# Editing an antibody Fv against ribosomal protein L17

The target was protein L17 of the 50S ribosomal subunit, from the Parcubacteria group. The site was a lysine-rich surface of helices and adjoining loops, with exposed hydrophobic side chains among the charges. All structures and changes in binding were computed, not measured.

Target sequence: MKRGNIPKFGRTMDRRSAMHKALATALIEHGRIKTTEAKGKALVKFMSKLTRQAKKETISSKRELAKILGDKAIKQLATIMPKLSLKGGCVRLIRLGQRKSDAASMVFVELIENSVK

Starting Fv: VH: DVQLQESGPSLVKPSQTLSLTCSVTGDSVSKNAWSWIRKFPGNRLEYMGYVAYDGGARYNPSLKSRISITRDTSKNQYYLDLNSVTTEDTATYYCANALLEYWGQGTLVTVSA VL: DIVLTQSPATLSVTPGNSVSLSCRASQSIRTFLHWYQQKSHESPRLLIKFANELESGIPSRFSGSGSGTDFTLSINSVETEDFGMYFCQQVGTNPTTFGGGTKLEIK

This is the structural model for those sequences.
């Protein structure tokens, strides 16, 4: 099992892919999102792949991104691409402490360019 | 309001280095990406490259052996250096933000003996 | 590099009439094309992003269309302030490149 002992049949992979797409789309649109630390760490890893692909700046890479993101998100990513780091990671976690309802560790995940305005 | 202003020599001799400065007001050089574009006689535009917010740069491959784009965040300026110029480098040089939304006035640089 | 071919090179129009300017790419760039206006002694001004998205502050008489390799900038009811050069730019692949321009002039 790649992701656990007993995945829910079929829908576990679709749900994770849809969750990553939704979180990435929200991050690209808003520059910062609030989520659990577990989801935040997964998002940072997912965004690393997306931004690495975007840094190629080719039609081929944009076609690959289109398999993952909606057209609006791809255009928005292309718009922010020049503001992203060329030397390092483009995304960071900011820890916020625990949520009272279930003690889940909460984070902001943000694109680095938004931290200065 | 973001404003950009080019400065530097208007005349450069062949084989020398063309050096231009862009002074930025209304935004921080360290917090955005900034580019250079040139327009040749006959209205042909060429994108030269940009410096990213982290100081990394990306260049047009046609220029990569001769071009350097750098910045000085303490002066809020960024720079173009183009080595080994020829008369073919005579153009109006513009600084702009990376998205080409805000442009400087442009400065004509003539390369001639 | 992706070559953008703009046509016609010069377009003469009487104010009040409508015009269309063409930009053709040497290979598909999807919708990754921008349009600029440059008047004499001025810097370029961004008009349209991503083929059809009107930039803030640009009059609604300007519109863009197309995808793939064929793109059109349309100006409905040309005004005297619209005369000048028009350039397309592809932002699909590095290096980004510009078309050779269309001069819009008074007839």
């Amino acid at each position: 099992m790649k992701r656990g002992n007993i995945p829910k049949f079929g829908r576990t992979m679709d749900r994770r892919s849809a969750m990553h797409k939704a979180l990435a789309t929200a991050l690209i649109e808003h520059g910062r999102i609030k989520t659990t630390e577990a989801k935040g760490k997964a998002l940072v890893k997912f965004m690393s792949k997306l931004t690495r692909q975007a840094k190629k700046e080719t039609i081929s890479s944009k076609r690959e991104l289109a398999k993952i993101l909606g057209d609006k998100a791809i255009k928005q990513l292309a718009t922010i691409m020049p503001k992203l780091s060329l030397k390092g990671g483009c995304v960071r976690l900011i820890r916020l402490g625990q949520r009272k309802s279930d003690a889940a560790s909460m984070v902001f995940v943000e694109l680095i360019e938004n931290s200065v305005k | 309001d973001v404003q950009l202003q080019e400065s530097g020599p208007s005349l450069v001799k062949p084989s020398q280095t063309l050096s231009l400065t862009c002074s930025v007001t209304g935004d921080s050089v360290s917090k955005n990406a900034w580019s250079w574009i040139r327009k040749f006689p006959g209205n042909r535009l060429e994108y030269m490259g940009y410096v990213a917010y982290d100081g990394g740069a990306r260049y047009n491959p046609s220029l990569k052996s001769r071009i350097s784009i750098t910045r000085d965040t303490s002066k809020n300026q960024y720079y173009l250096d183009l080595n080994s110029v020829t008369t073919e480098d005579t153009a109006t040089y513009y600084c702009a933000n990376a998205l080409l939304e805000y442009w400087g006035q442009g400065t004509l640089v003539t390369v001639s003996a | 590099d992706i070559v953008l071919t703009q046509s016609p090179a010069t377009l003469s129009v009487t104010p009040g009439n409508s015009v269309s300017l063409s930009c053709r790419a040497s290979q598909s760039i999807r919708t990754f094309l921008h349009w600029y206006q440059q008047k004499s002694h001025e810097s370029p001004r961004l008009l349209i992003k991503f083929a059809n998205e009107l930039e803030s502050g640009i009059p609604s008489r300007f519109s863009g269309s197309g995808s793939g390799t064929d793109f059109t900038l349309s100006i409905n009811s040309v005004e005297t302030e619209d005369f000048g050069m028009y350039f397309c730019q592809q932002v699909g692949t590095n290096p980004t490149t510009f078309g050779g321009g269309t001069k819009l002039e008074i007839k």

Numbering is sequential along each chain. Binder residues are marked HC (heavy chain) or LC (light chain), and unmarked residues belong to the target.

## Step 1: HC Thr54, LC Asp30 and LC Asp93

Threonine went in place of HC Asp54 (CDR-H2), which had hydrogen-bonded to Ser85 and the Leu86–Lys87 backbone. Aspartate replaced both LC Arg30 (CDR-L1), salt-bridged to Asp71, and LC Thr93 (CDR-L3), resting on Thr58. Under these edits, the predicted interaction was favoured, and all were carried forward.

The pose shifted. LC Asp30 paired with Arg63, LC Ser28 gained hydrogen bonds to that arginine, and LC Asp93 bonded to the Ile59 backbone. HC Thr54 merely touched Ser85. Acidic groups plausibly suited this basic surface, although no edit was isolated.

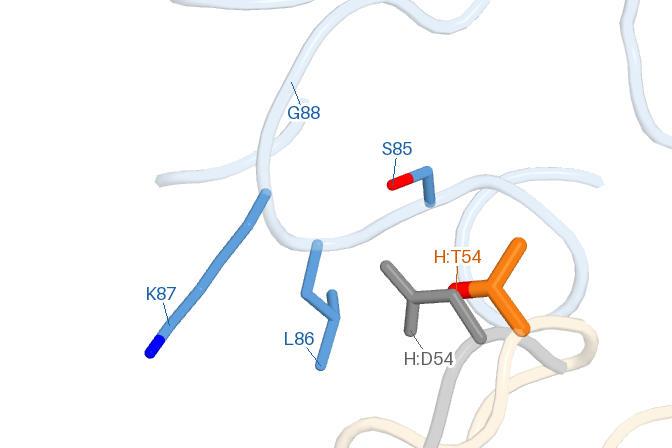
Threonine in place of HC Asp54 near Ser85 and Lys87, with the old side chain gray, the new one orange and target residues blue. Throughout, dashed lines are the polar contacts of just the one model drawn; some don't hold up in repeat predictions, and the text doesn't count them.

## Step 2: HC Tyr99, LC Trp27 and LC Tyr91

Tyrosine replaced HC Leu99 (CDR-H3), which lay against Thr79 and Pro82, and LC Val91, whose backbone bonded to Lys62. Tryptophan replaced LC Gln27, which grazed Ile59. The variant was predicted to bind far more loosely than the best design so far. No reliable pose emerged, and crowding by the added rings was only one possible explanation.

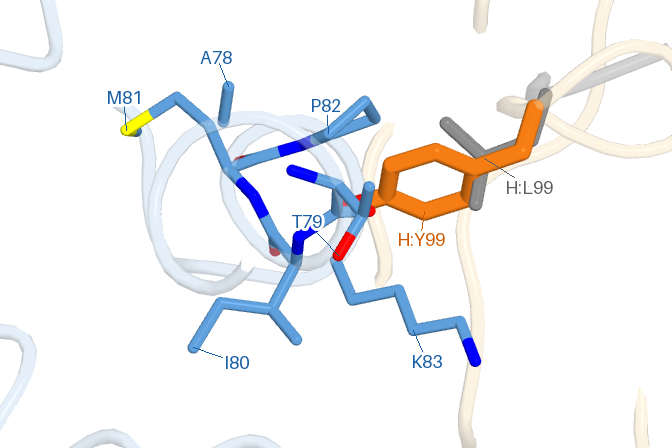
Tyrosine in place of HC Leu99, overlaid on the earlier pose near Thr79 and Pro82.

## Step 3: LC Tyr50

Tyrosine went in place of LC Phe50 (CDR-L2), which leaned on Lys75. This variant was predicted to bind less avidly. The ring still met Lys75, while HC Arg58 lost touch with Leu86. The hydroxyl found no partner, but the contacts offered no firm explanation.

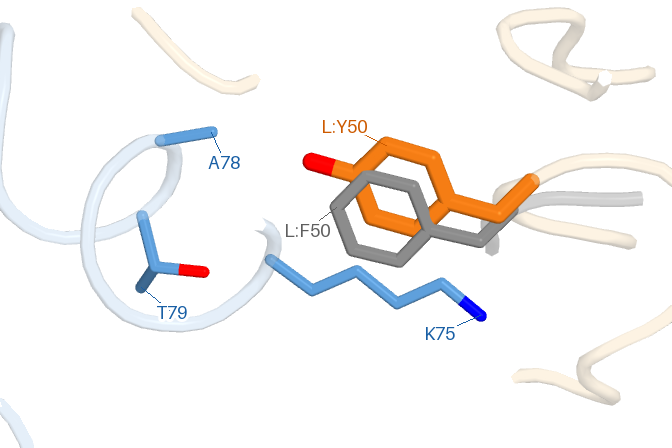
Tyrosine in place of LC Phe50, beside Lys75.

## Step 4: LC Leu92

Leucine went in place of LC Gly92, whose backbone hydrogen-bonded to Lys62 and the Ile59 backbone. Adding it was expected to make binding much weaker. The complex could not be modelled with confidence. Such a close backbone approach probably depended on glycine's small size or flexibility.

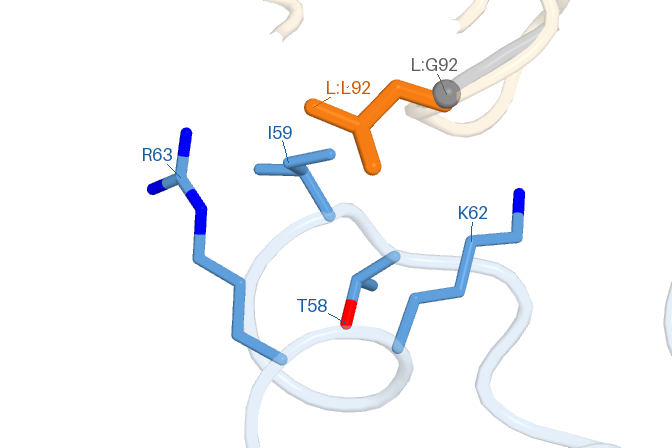
Leucine in place of LC Gly92, overlaid on the earlier pose near Ile59 and Lys62.

## Step 5: LC His93

Histidine replaced LC Asp93, which touched Thr58 and bonded to the Ile59 backbone. In this variant, the modelled interaction was weakened. Histidine kept the Thr58 contact but not the bond, and the hydrogen bond from HC Tyr50 to Glu57 also disappeared. The ring may have been poorly shaped to reach the backbone.

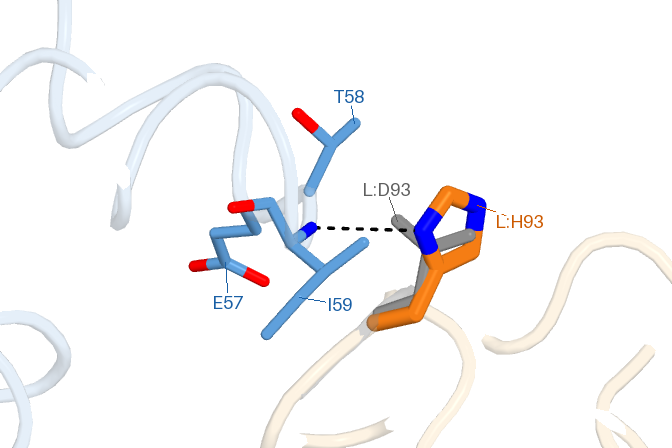
Histidine in place of LC Asp93, near Thr58 and Ile59.

## Step 6: HC Tyr98, LC Trp28 and LC Leu92

Tyrosine replaced HC Ala98, which touched Pro82, and tryptophan replaced LC Ser28, a partner of Arg63. Leucine again replaced LC Gly92, beside Ile59 and Lys62. Together, the edits sharply decreased predicted affinity.

The pose moved. HC Tyr98 reached Glu57, but LC Trp28 held no lasting contact, LC Leu92 lacked the Ile59 backbone bond, and LC Asp30 sat near the like-charged Asp71. Given step 4, the leucine alone may have accounted for the loss.

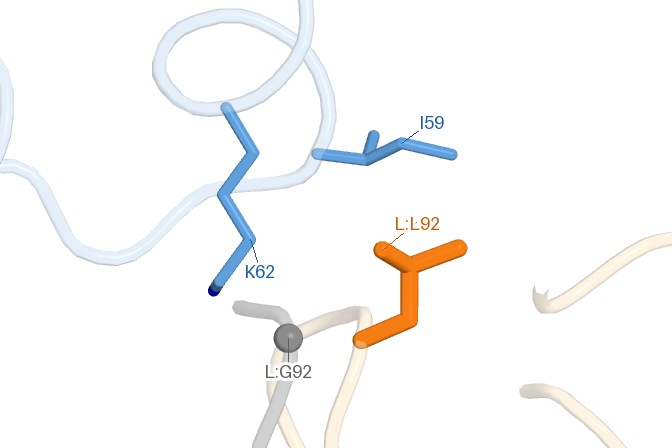
Leucine in place of LC Gly92, beside Ile59 and Lys62.

## Step 7: HC Tyr57

Tyrosine went in place of HC Ala57 (CDR-H2), which only brushed Leu86. Under this edit, the computed interaction was favoured, and it was retained. Tyrosine likewise just skimmed Leu86, and HC Arg58 lost its contact there, so the gain went unexplained.

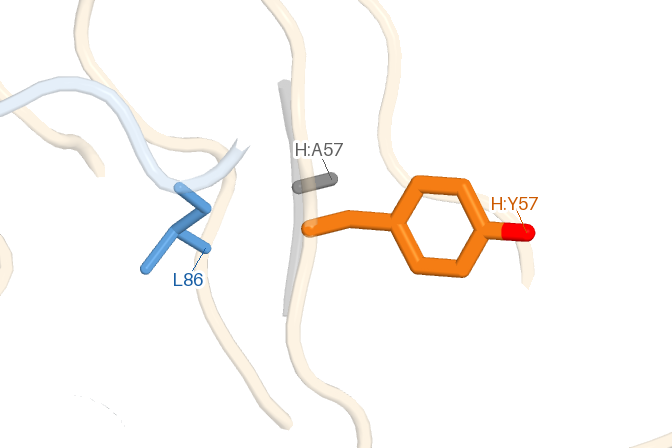
Tyrosine in place of HC Ala57, near Leu86.

## Step 8: LC Glu30 and LC His32

Glutamate replaced LC Asp30, the salt-bridge partner of Arg63, and histidine replaced LC Phe32, which lay against Ile59 and Lys62. Much looser binding was predicted, with no dependable pose. A longer acid may have misplaced the charge, or a polar ring may have suited the hydrophobic contact poorly.

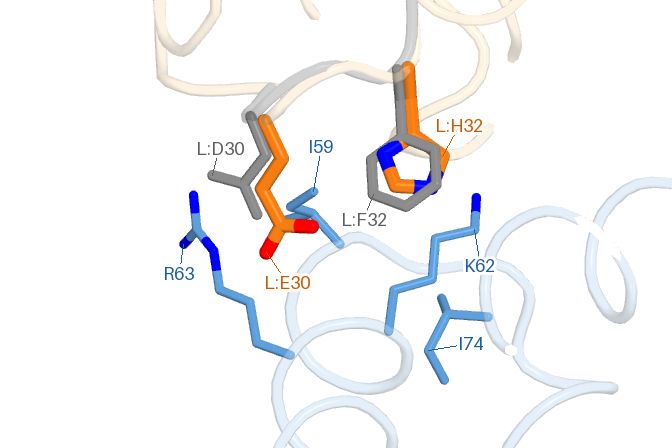
Glutamate in place of LC Asp30 and histidine in place of LC Phe32, overlaid on the earlier pose near Ile59, Lys62 and Arg63.

## Step 9: HC Gln50 and LC Asp94

Glutamine replaced HC Tyr50, which bonded to Glu57 and contacted Pro82 and Leu86. Aspartate replaced LC Asn94, paired with Glu57 backbone to backbone. The variant was predicted to bind far less avidly, and its placement was unresolved. Losing the ring or putting an acid beside Glu57 could each have been responsible.

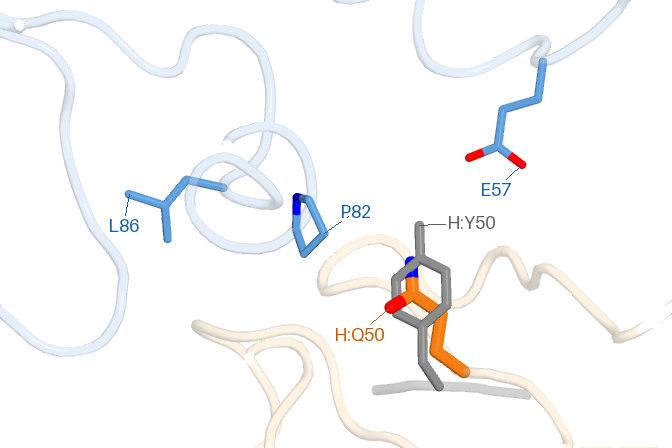
Glutamine in place of HC Tyr50, near Glu57, Pro82 and Leu86.

## Step 10: HC Gln52 and HC Asp54

Glutamine went in place of HC Ala52, which touched Leu86, and aspartate returned in place of HC Thr54, by then hydrogen-bonded to Ser85. These edits were expected to make binding tighter, and both were kept.

HC Gln52 bonded to the backbone of Pro82, Leu84 and Leu86. HC Asp54 held Ser85 and bonded through its own backbone to Lys87. Glutamine's amide, both donor and acceptor, probably suited the exposed backbone at this helix end, though the credit could not be divided.

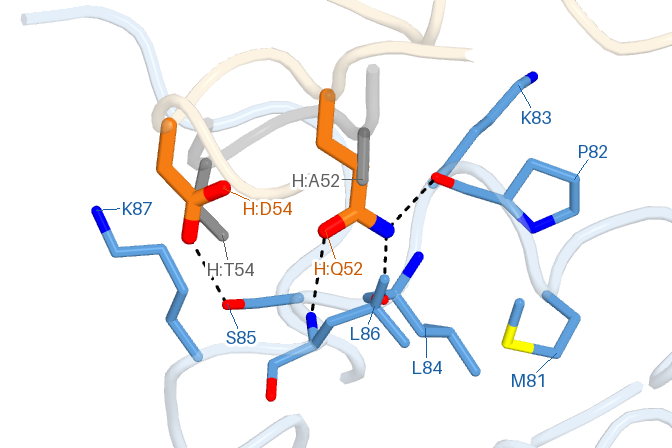
Glutamine in place of HC Ala52 and aspartate in place of HC Thr54, along the stretch from Pro82 to Lys87.

## Step 11: LC Asp28 and LC Ile93

Aspartate replaced LC Ser28, hydrogen-bonded to Arg63, and isoleucine replaced LC Asp93, which touched Thr58 and bonded to the Ile59 backbone. The modelled interaction was weakened. LC Asp28 formed a salt bridge with Arg63, but LC Ile93 could only rest against Ile59, and HC Tyr50 lost its bond to Glu57. The resemblance to step 5 suggested, without proving, that the backbone bond mattered.

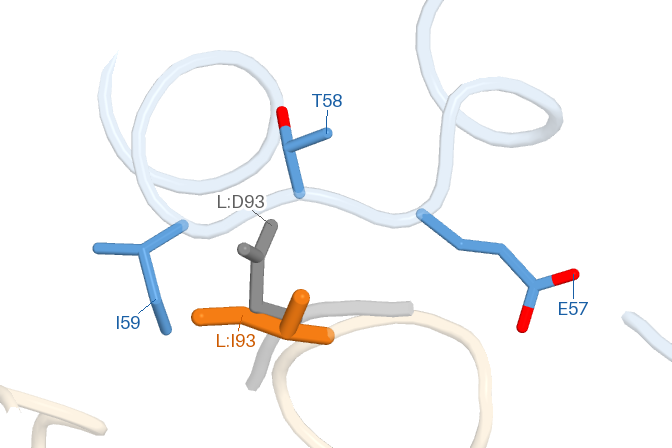
Isoleucine in place of LC Asp93, near Thr58 and Ile59.

## Step 12: LC Leu94

Leucine went in place of LC Asn94, which lay against Glu57 and bonded to its backbone. The edit left predicted affinity essentially unaltered and was not adopted. Both contacts persisted, presumably because the bond used only main-chain atoms.

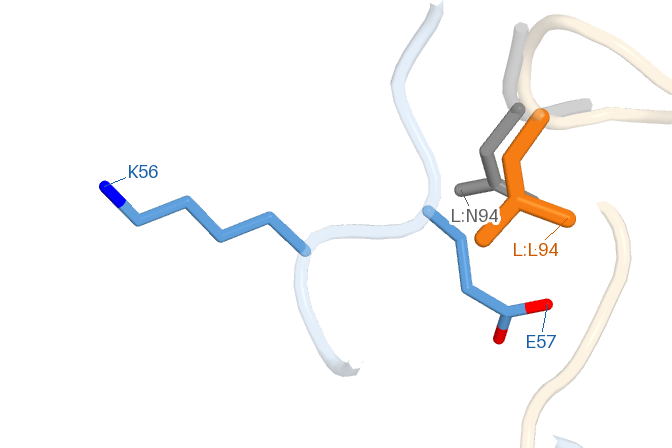
Leucine in place of LC Asn94, beside Lys56 and Glu57.

## Step 13: LC Thr93 and LC Leu94

Threonine replaced LC Asp93, at Thr58 and Ile59, and leucine replaced LC Asn94, at Glu57. Under these edits, the computed interaction was largely unaffected, and neither was kept. The bonds to the Ile59 and Glu57 backbones survived, suggesting that LC position 93 needed a small polar group more than a charge.

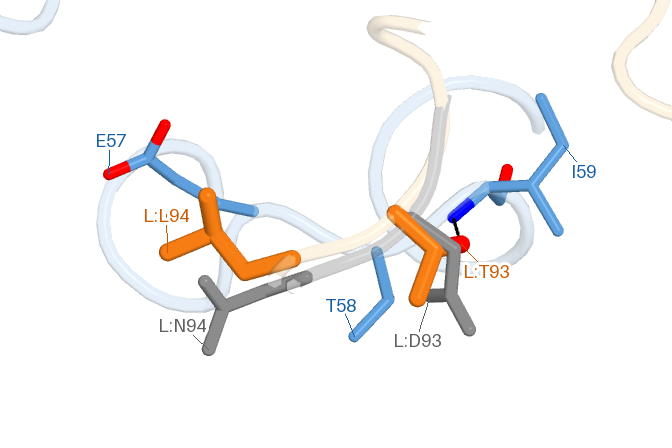
Threonine in place of LC Asp93 and leucine in place of LC Asn94, along Glu57, Thr58 and Ile59.

## Step 14: HC Gly52 and LC Arg30

Glycine replaced HC Gln52, bonded to the backbone from Pro82 to Leu86, and arginine replaced LC Asp30, paired with Arg63. The variant was predicted to bind more loosely. HC Gly52 scarcely reached Pro82, LC Arg30 turned to Asp71, and LC Ser28 released Arg63. New contacts from HC Tyr53 to Lys83, Leu84 and Asn114 apparently did not offset the polar losses.

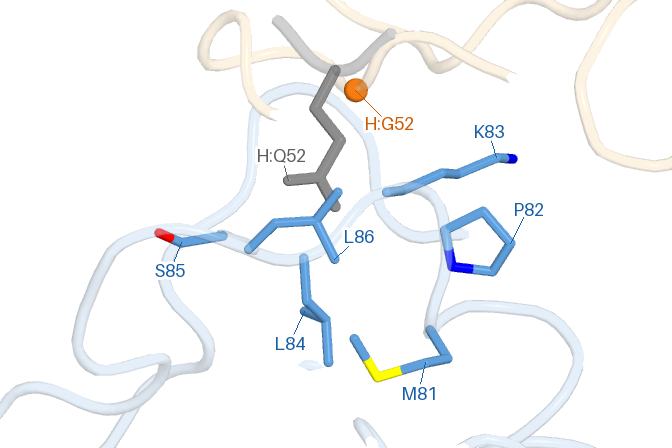
Glycine in place of HC Gln52, near Pro82, Leu84 and Leu86.

## Step 15: LC Val55 and LC Leu94

Valine replaced LC Glu55 (CDR-L2), which had no persistent target contact, and leucine replaced LC Asn94, beside Glu57. The variant was expected to bind about as well as the best design so far, which stood. Valine also stayed clear of the target, and leucine kept the Glu57 backbone bond, consistent with the neutral result.

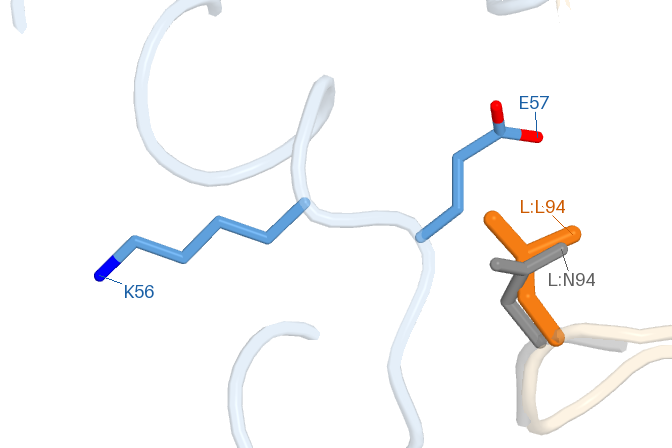
Leucine in place of LC Asn94, near Lys56 and Glu57.

## Step 16: HC Phe99

Phenylalanine went in place of HC Leu99, which contacted Thr79 and Pro82. Adding it was expected to make little difference to binding, and leucine stayed. The ring touched only Thr79. An aromatic side chain thus seemed tolerable here, so HC Tyr99 need not have caused the loss in step 2.

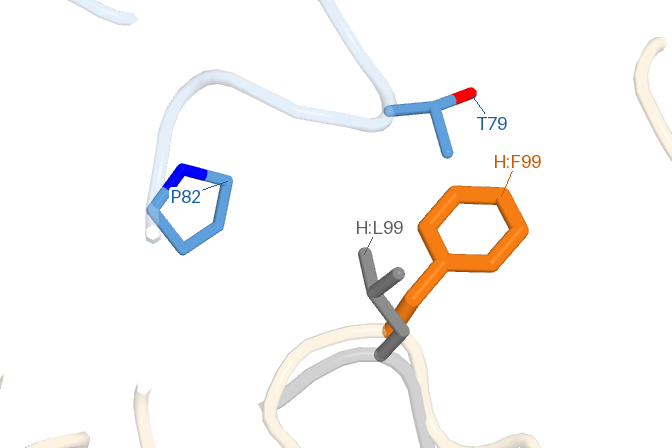
Phenylalanine in place of HC Leu99, near Thr79 and Pro82.

## Step 17: LC Val32

Valine went in place of LC Phe32, which covered Ile59, Lys62 and Ile74. The modelled interaction was weakened. Valine hardly reached Ile59 or Lys62 and missed Ile74, so it was probably too short to fill this patch.

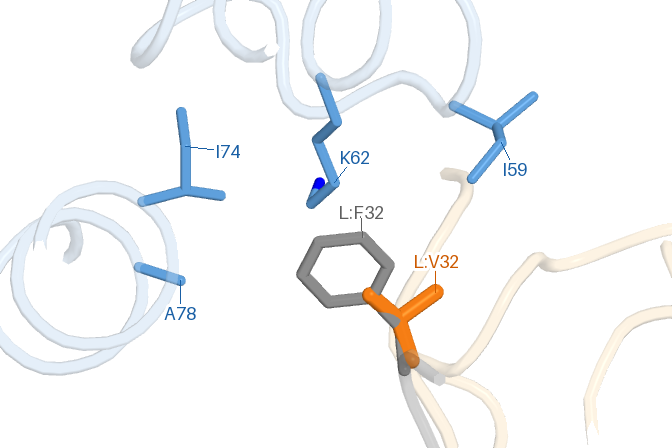
Valine in place of LC Phe32, near Ile59, Lys62 and Ile74.

## The final design and what the target wants

The design from step 10 was the best overall, with a confidently modelled interface and far better predicted binding than the start. It differed from the start at HC Gln52, HC Tyr57, LC Asp30 and LC Asp93.

Final Fv: VH: DVQLQESGPSLVKPSQTLSLTCSVTGDSVSKNAWSWIRKFPGNRLEYMGYVQYDGGYRYNPSLKSRISITRDTSKNQYYLDLNSVTTEDTATYYCANALLEYWGQGTLVTVSA VL: DIVLTQSPATLSVTPGNSVSLSCRASQSIDTFLHWYQQKSHESPRLLIKFANELESGIPSRFSGSGSGTDFTLSINSVETEDFGMYFCQQVGDNPTTFGGGTKLEIK

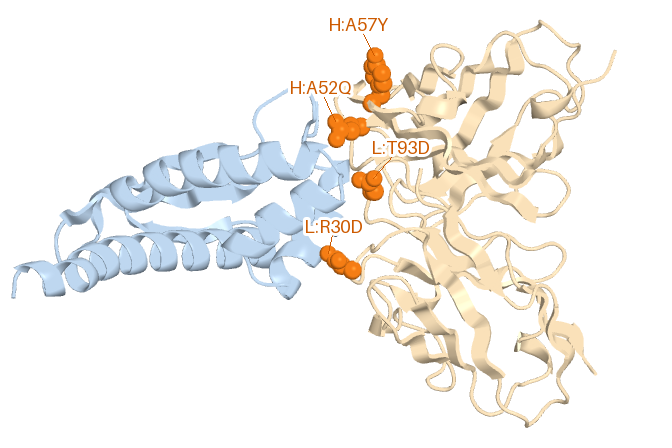
The final complex, with the target pale blue, the binder pale orange and side chains that differ from the start as orange spheres.

On the light chain, the predictions favoured glycine at 92 and aspartate or threonine at 93 against the Ile59 backbone. They also favoured phenylalanine at 32 over Ile59, Lys62 and Ile74, and at 50 against Lys75. Serine at 28 and aspartate at 30 held Arg63, although these were only ever edited alongside other positions.

On the heavy chain, the favoured arrangement had tyrosine at 50 spanning Glu57, Pro82 and Leu86, with glutamine at 52 and aspartate at 54 bonding along the Pro82–Lys87 stretch. Tyrosine at 57 helped for unclear reasons. HC 99 accepted leucine or phenylalanine, and LC 94 asparagine or leucine.

The predictions argued against bulk at LC 92, histidine at LC 93, a hydroxyl on the LC 50 ring, a short side chain at LC 32, and adding several large residues at once.